A binder for this site has to cover exposed aromatic side chains while accommodating the lysines, arginines and carboxylates around them, which are costly to bury without a partner. The target is an archaeal methyltransferase small domain-containing protein.

Target sequence: MGIKNDLEIRLQKLQQQGNFKNYLEQYPTDASTAAYFLIEIYNDGNIGGRSVIDAGTGNGILACGSYLLGAESVTAFDIDPDAIETAKRNCGGVNFMVADVSEISGKYDTWIMNPPFGSVVKHSDRAFIDKAFETSMWIYSIGNAKARDFLRREFSARGDVFREEKVYITVPRIYRHHSYDRARIEAVIFGVRNHSF

The starting design is a 79-residue minibinder with two helices: MTELERLQAIADEHLFASLELEQEHRRSMRELDERGPGLGEEARRLDREFDERAARADRAFDEAMARVFEQRARIAAAQ

Computed backbone of the complex, before any changes:
């Protein structure tokens, strides 16, 4: 209860200072949703004292929150070097890397991702999912609810889906030029235990 | 490949197309916002074009998933 509020306040301050540049190239994750998601992982015992990897970190909000919640180590990667440069300025305690998912190796306790459903890159979603199951015991995903059945199918094939929760993400209402407001987006949170660990 | 697997693959392709349209739209709106004020009419045009394309892609996905659901029901009824 108090930990979630403290985390949200800290993430909001960084976001208000422009440290977490919003979010339009990834599935949007505001400070309140990021805090909620991370606190669920923390309450599962999968952040504090754990090795955490944030896949497709973007502006670094999930990685930074994991560090603030007491992860033993936080690794965060994104293929976009500009995103990583910004993320490094937001949070100095995280091992940020410019990397493609295919370059990721090692073992982690907890994988966190906001799956990149961007361009028509066949299997790009599978590449993140495959790497998560290759490297990590606990796998958490927050993403577009349209992908819910696809993700459940992929996760259930190789893990125990112990959490599947629909949430609504509030996006900043006003871009300077936006004529229609899509103020809420449906997202789904998955928590998965890797069968191979 | 089973018929269910084939139907699911078709639905997955429509899902990915729908998700790509959303990402492209978000990218376009971010780029427009970065160009500064005074572009509201261009933003509205992009929104209208996205809405039309998204509705078509979502309908294609829904129709494909209806075929998947019908096939699952047939398999269940045969058991």
């Amino acid at each position: 209860m108090g930990i979630k509020n403290d985390l949200e306040i800290r993430l909001q301050k960084l976001q208000q200072q422009g440290n977490f540049k919003n979010y339009l190239e990834q599935y949007p994750t505001d400070a309140s949703t990021a805090a909620y998601f991370l606190i669920e992982i923390y309450n599962d015992g999968n952040i504090g004292g754990r090795s955490v990897i944030d896949a497709g970190t973007g502006n670094g909000i999930l990685a930074c929150g994991s560090y603030l919640l007491g992860a033993e180590s936080v690794t965060a990667f994104d293929i976009d070097p500009d995103a990583i440069e910004t993320a490094k300025r937001n949070c100095g305690g995280v091992n940020f890397m410019v990397a493609d998912v295919s370059e990721i190796s090692g073992k982690y306790d907890t994988w966190i991702m906001n799956p990149p459903f961007g361009s028509v890159v066949k299997h790009s979603d599978r590449a993140f999912i495959d790497k998560a199951f290759e490297t990590s015991m606990w796998i958490y995903s927050i993403g577009n609810a349209k992908a819910r059945d696809f993700l459940r199918r992929e996760f259930s094939a190789r893990g125990d889906v112990f959490r599947e929760e629909k949430v609504y993400i509030t996006v900043p209402r006003i871009y300077r030029h936006h004529s229609y407001d899509r103020a809420r987006i449906e997202a789904v949170i998955f928590g998965v235990r890797n069968h191979s660990f | 490949m089973t018929e269910l697997e084939r139907l699911q693959a078709i639905a997955d392709e429509h899902l990915f197309a729908s998700l790509e349209l959303e990402q492209e739209h978000r990218r376009s709106m971010r780029e427009l916002d970065e160009r500064g004020p005074g572009l509201g009419e261009e933003a509205r045009r992009l929104d209208r074009e996205f809405d039309e394309r998204a509705a078509r892609a979502d309908r294609a996905f829904d129709e494909a998933m209806a075929r998947v659901f019908e096939q699952r029901a047939r398999i269940a009824a045969a058991q």

All structures and binding changes here come from computational prediction, with nothing measured at the bench. Each mutant is built on and compared with the reference, meaning the best design so far.

## Mutant 1: Leu19→Gln, Gln23→Glu, Arg26→Leu

On binder helix 1, Leu19 rests against target Phe117, Asn144 and Lys146. Gln23 touches target Gly118 and hydrogen-bonds to the Glu25 backbone, while Arg26 meets target Pro28.

The mutant comes out behind in the prediction, with no reliable binding pose. Lost nonpolar contact or the shift toward negative charge could be responsible.

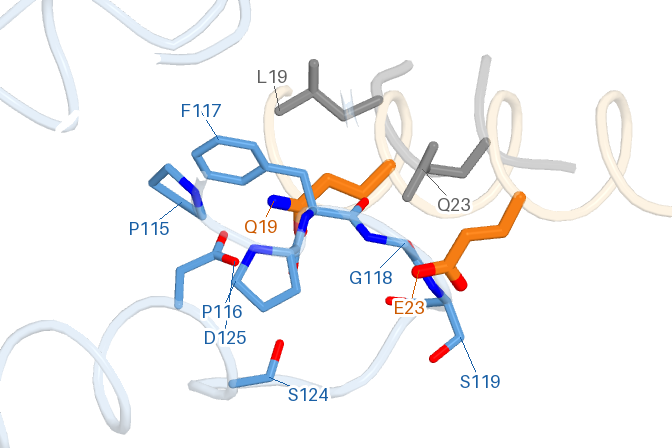
Leu19→Gln and Gln23→Glu are overlaid on the reference pose, with old side chains gray, new ones orange, and target residues, including Phe117 and Gly118, blue. Each close-up shows one of several predicted models, with close polar atoms joined by dashes; some don't hold up in repeat predictions, and the text doesn't count them.

## Mutant 2: Glu22→Trp, Asp47→Thr

Glu22 on helix 1 hydrogen-bonds to target Asn144 and forms a salt bridge with Lys146. Asp47 on helix 2 hydrogen-bonds to target Ser179 and touches Tyr180.

This pair is inferior by the score and cannot be placed with confidence. Removing two carboxylates that have polar partners is a plausible cause, though their shares are unknown.

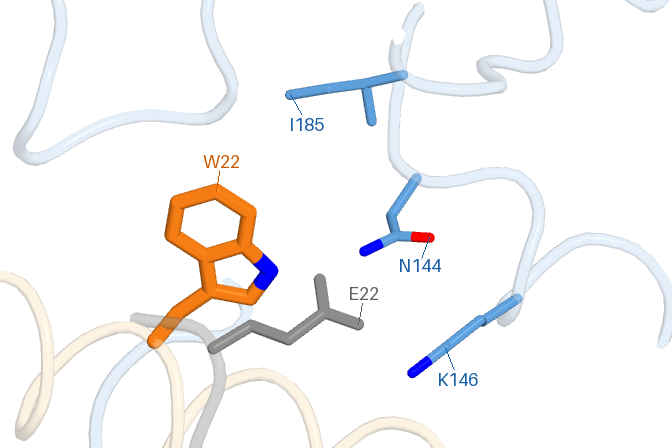
Glu22→Trp is overlaid on the reference pose beside target Asn144, Lys146 and Ile185.

## Mutant 3: Leu21→Val, Phe50→Asn

Leu21 on helix 1 has no consistent target contact, and Phe50 on helix 2 leans on target Arg182.

The mutant outperforms the start in silico and becomes the reference. Neither new residue engages the target steadily, so the contacts leave the gain unexplained.

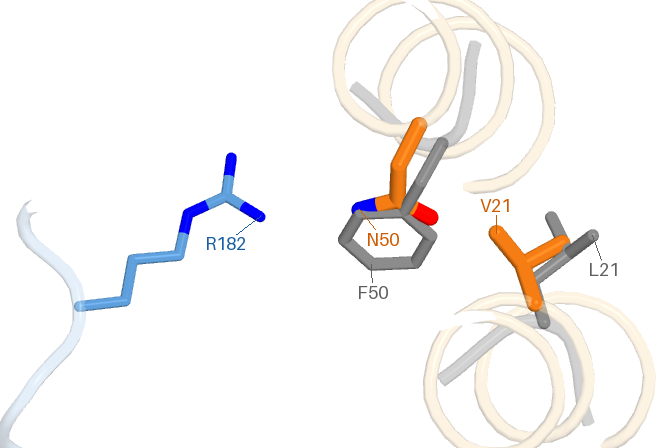
Phe50→Asn and Leu21→Val are shown with target Arg182.

## Mutant 4: Gln23→Trp, Glu34→Tyr

Gln23 now only grazes target Leu24, Phe117 and Gly118. Glu34, farther along helix 1, has no regular target partner.

The prediction puts this mutant far behind, without a dependable pose. Tryptophan may be too bulky here, but the tyrosine cannot be ruled out.

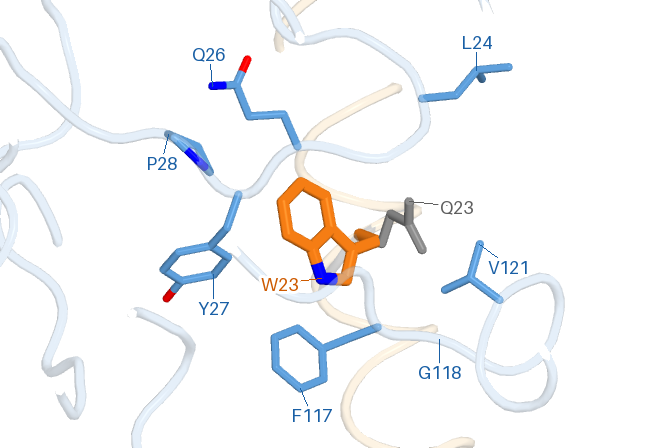
Gln23→Trp is overlaid on the reference pose near target Leu24, Phe117 and Gly118.

## Mutant 5: Leu19→Gln

Binder Leu19, which lies against target Phe117, Asn144 and Lys146, changes alone.

The mutant underperforms badly in silico, and no convincing complex emerges. Leucine probably covers the target's phenylalanine ring well, whereas a glutamine amide would give up water without adequate hydrogen bonds in return.

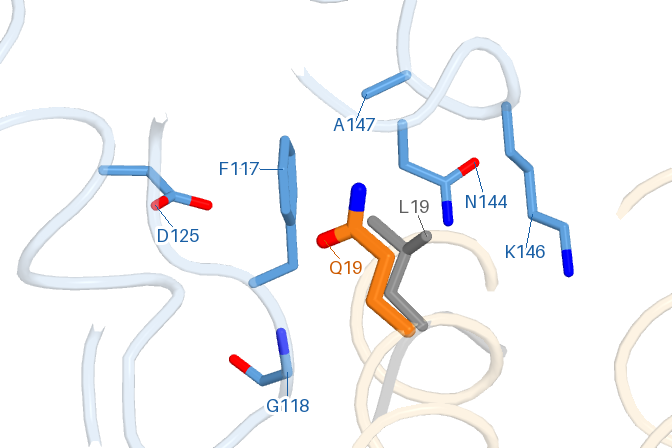
Leu19→Gln is overlaid on the reference pose among target Phe117, Asn144 and Lys146.

## Mutant 6: Gln23→Met, Arg30→Phe, Asp51→Tyr

On helix 1, Gln23 brushes target Leu24, Phe117 and Gly118, and Arg30 just reaches target Asn22. Asp51 on helix 2 has no lasting target contact.

By the score this mutant is far superior, and all three substitutions enter the reference. Tyr51 rests on target Tyr180, while Met23 and Phe30 only skim target Leu24 and Lys21, respectively. Elsewhere, binder Met29 gains contact with target His177, binder Phe61 meets Lys146, and binder Asp47 hydrogen-bonds to the Ser179 backbone. Added nonpolar surface may seat both helices better, but this comparison cannot credit any single substitution.

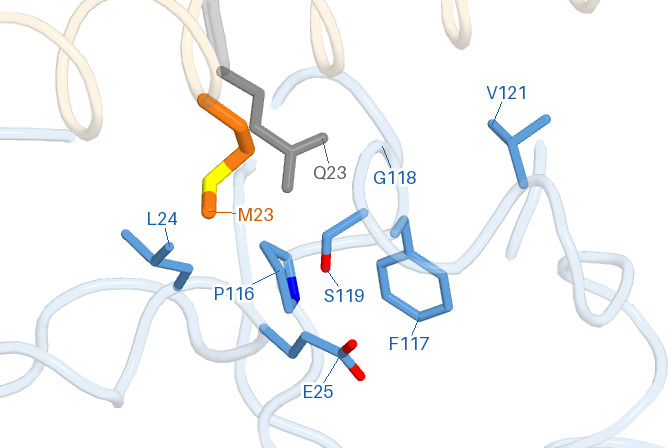
Gln23→Met is shown with target Leu24, Phe117 and Gly118.

## Mutant 7: Gln8→Glu

Early in helix 1, Gln8 lies against target Arg153.

Glutamate comes out ahead in the prediction and is carried forward. It touches the same arginine without a modelled salt bridge, so general charge attraction is the likely benefit of this nearly shape-preserving change.

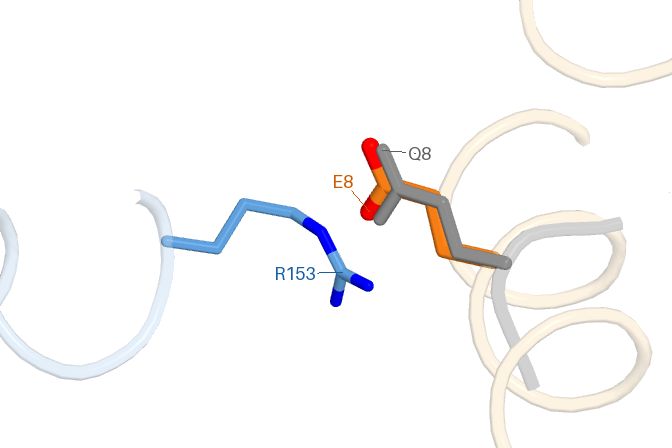
Gln8→Glu is shown beside target Arg153.

## Mutant 8: Phe30→Arg

In the current reference, binder Phe30 sits against target Tyr23. This substitution restores the starting arginine.

The result is far inferior by the score, with no trustworthy pose. This isolates Phe30 as important in the present background, probably because its ring covers the tyrosine better than a flexible, charged side chain does.

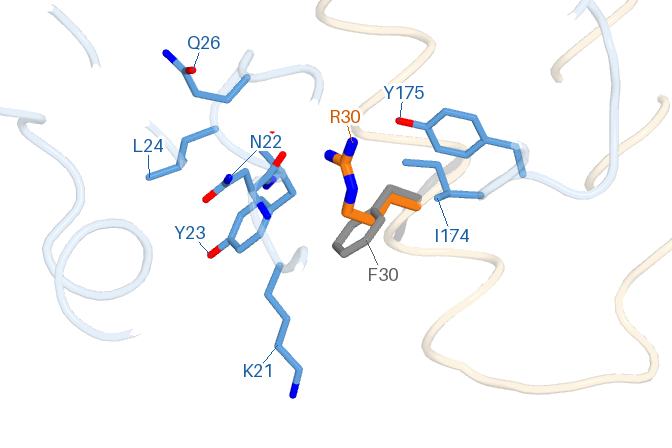
Phe30→Arg is overlaid on the reference pose near target Tyr23, Ile174 and Tyr175.

## Mutant 9: Leu19→Gln, Glu22→Arg

Binder Leu19 contacts target Phe117 and Asn144. One turn along, Glu22 hydrogen-bonds to target Asn144, pairs with Lys146 and touches Tyr180.

The mutant falls far behind in the prediction, and its placement is uncertain. Arginine could repel the target lysine, but Leu19→Gln is damaging enough alone that the charge reversal's cost is unknown.

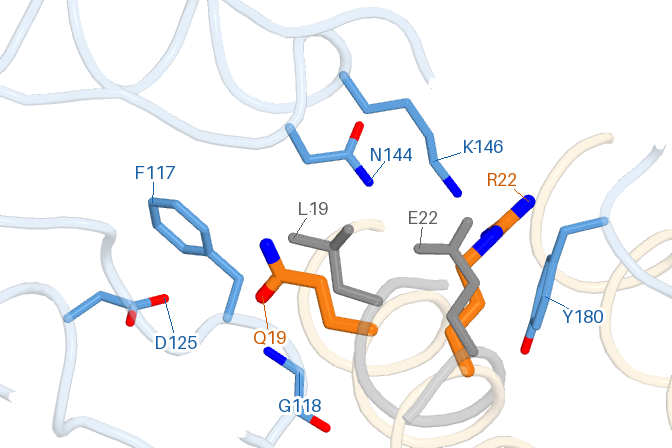
Glu22→Arg and Leu19→Gln are overlaid on the reference pose by target Phe117, Asn144 and Lys146.

## Mutant 10: Asp12→Trp, Arg27→Asn

Both helix 1 residues form salt bridges, Asp12 with target Arg153 and Arg27 with target Glu25. Asp12 also touches target Phe150.

In silico, the pair underperforms by a wide margin and yields no credible pose. Losing both charge pairs is a reasonable explanation, and tryptophan's bulk may add to it.

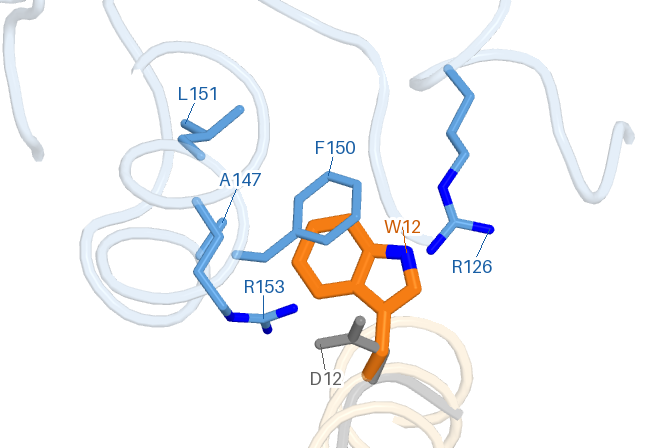
Asp12→Trp is overlaid on the reference pose near target Phe150 and Arg153.

## Mutant 11: Leu15→Phe, Ser18→Ala, Asp47→Tyr

On helix 1, Leu15 nestles against target Lys146, Ala147 and Phe150, and Ser18 hydrogen-bonds to that lysine. Binder Asp47 hydrogen-bonds to target Ser179.

This combination is much inferior by the score, leaving the complex unresolved. Crowding at position 15 and the loss of two hydrogen bonds are both possible causes.

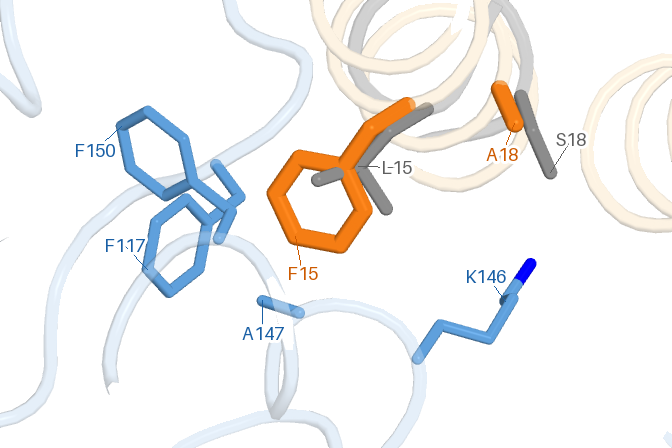
Leu15→Phe and Ser18→Ala are overlaid on the reference pose by target Lys146, Ala147 and Phe150.

## Mutant 12: Glu8→Gln, Leu19→Gln, Phe30→Arg

Along helix 1, Glu8 touches target Arg153, Leu19 meets target Phe117 and Asn144, and Phe30 covers target Tyr23.

The mutant comes out far behind in the prediction and has no well-defined pose. Each incoming residue is the less favored option in an earlier single comparison, so the penalties probably combine.

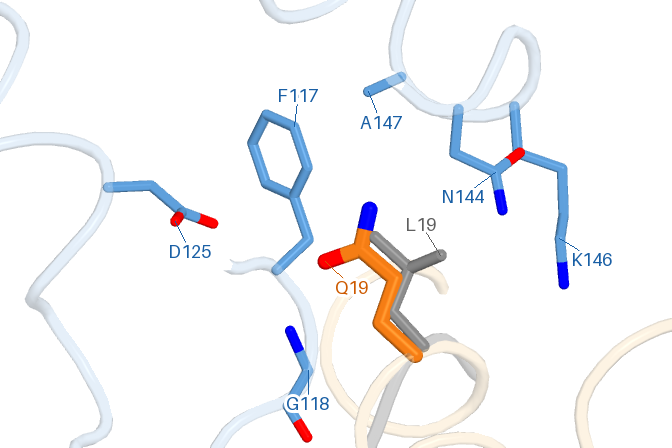
Leu19→Gln is overlaid on the reference pose near target Phe117, Gly118 and Asn144.

## Mutant 13: Arg44→His

Arg44 on helix 2 makes no persistent contact with the target.

The mutant is about level by the score, so the reference keeps arginine. Histidine also finds no steady partner, although binder Asp33 gains contact with target Tyr175. Position 44 seems to contribute little to the interface.

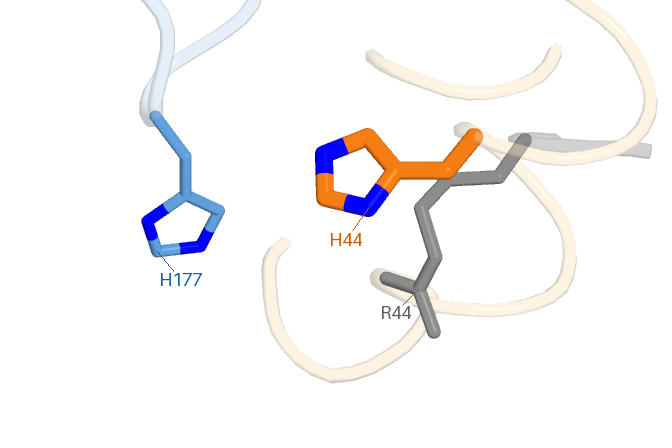
Arg44→His is shown with target His177.

## Mutant 14: Glu8→Gln, Phe30→Gln

Binder Glu8 and Phe30 lie against target Arg153 and Tyr23, respectively.

With glutamine at both positions, the design underperforms heavily in silico. Gln8 still touches Arg153, Gln30 hydrogen-bonds to the backbone of target Phe20, and binder Glu20 picks up target Ser119. Undoing the position 8 gain probably explains part of the drop, and the new hydrogen bond appears to be a poor trade for aromatic contact.

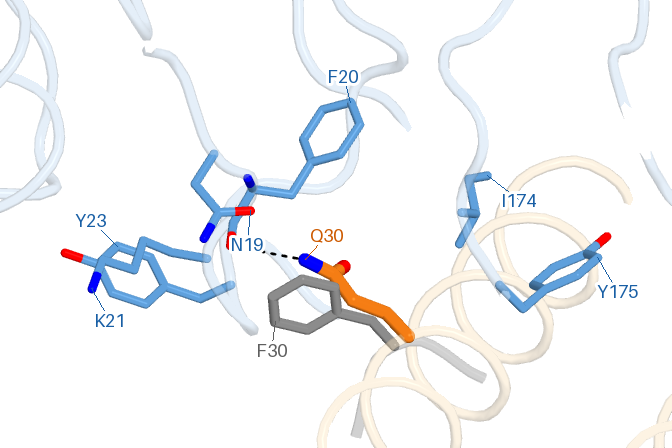
Phe30→Gln is shown with target Phe20, Tyr23 and Tyr175.

## Mutant 15: Glu8→His, Leu15→Pro, Phe16→Glu

Binder Glu8 contacts target Arg153. Leu15 and Phe16 share target Phe150, with the leucine also reaching Lys146 and Ala147, and the phenylalanine Asp125.

By the score the mutant is far inferior, and its binding mode is undetermined. Proline may distort helix 1, glutamate may repel target Asp125, and histidine removes a negative charge near Arg153. These effects cannot be separated here.

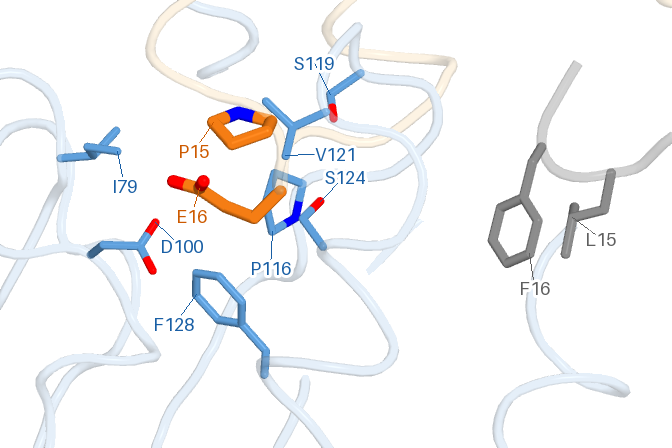
Leu15→Pro and Phe16→Glu are overlaid on the reference pose with target Pro116, Ser124 and Phe128.

## What the predictions favor

The best design is mutant 7, far ahead of the start in the prediction. It carries Gln8→Glu, Leu21→Val, Gln23→Met, Arg30→Phe, Phe50→Asn and Asp51→Tyr, and its interface is modelled with confidence.

Final sequence: MTELERLEAIADEHLFASLEVEMEHRRSMFELDERGPGLGEEARRLDRENYERAARADRAFDEAMARVFEQRARIAAAQ

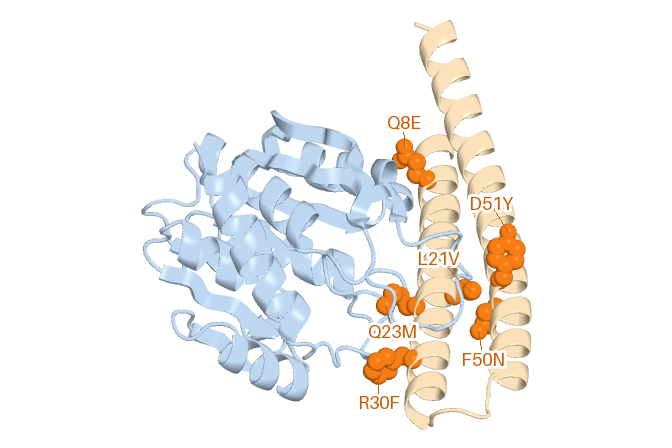
The final complex shows the target in pale blue and the binder in pale orange, with side chains that differ from the start as orange spheres.

The predictions favor a nonpolar stripe along helix 1. The clearest evidence is for Leu19 against target Phe117 and Phe30 against target Tyr23. Leu15 and Phe16 on target Phe150, and Met23 on target Gly118, extend the stripe but are tested only in combination. Binder Tyr51 has no steady target contact in the final model, so its role is uncertain.

Around that stripe, the favored design matches the target's polar groups. Acidic Glu8 and Asp12 face target Arg153, while Ser18, Glu22 and Asp58 surround target Lys146. Arg27 pairs with target Glu25, Asp33 with target Arg176, and Asp47 hydrogen-bonds to target Ser179. Of these binder positions, only 8 is tested alone.

The predictions argue most directly against glutamine at position 19 and polar replacements for Phe30. With less certainty, they also disfavor removing paired charges, putting bulky rings at positions 12, 15, 22 or 23, and placing proline in the binding helix.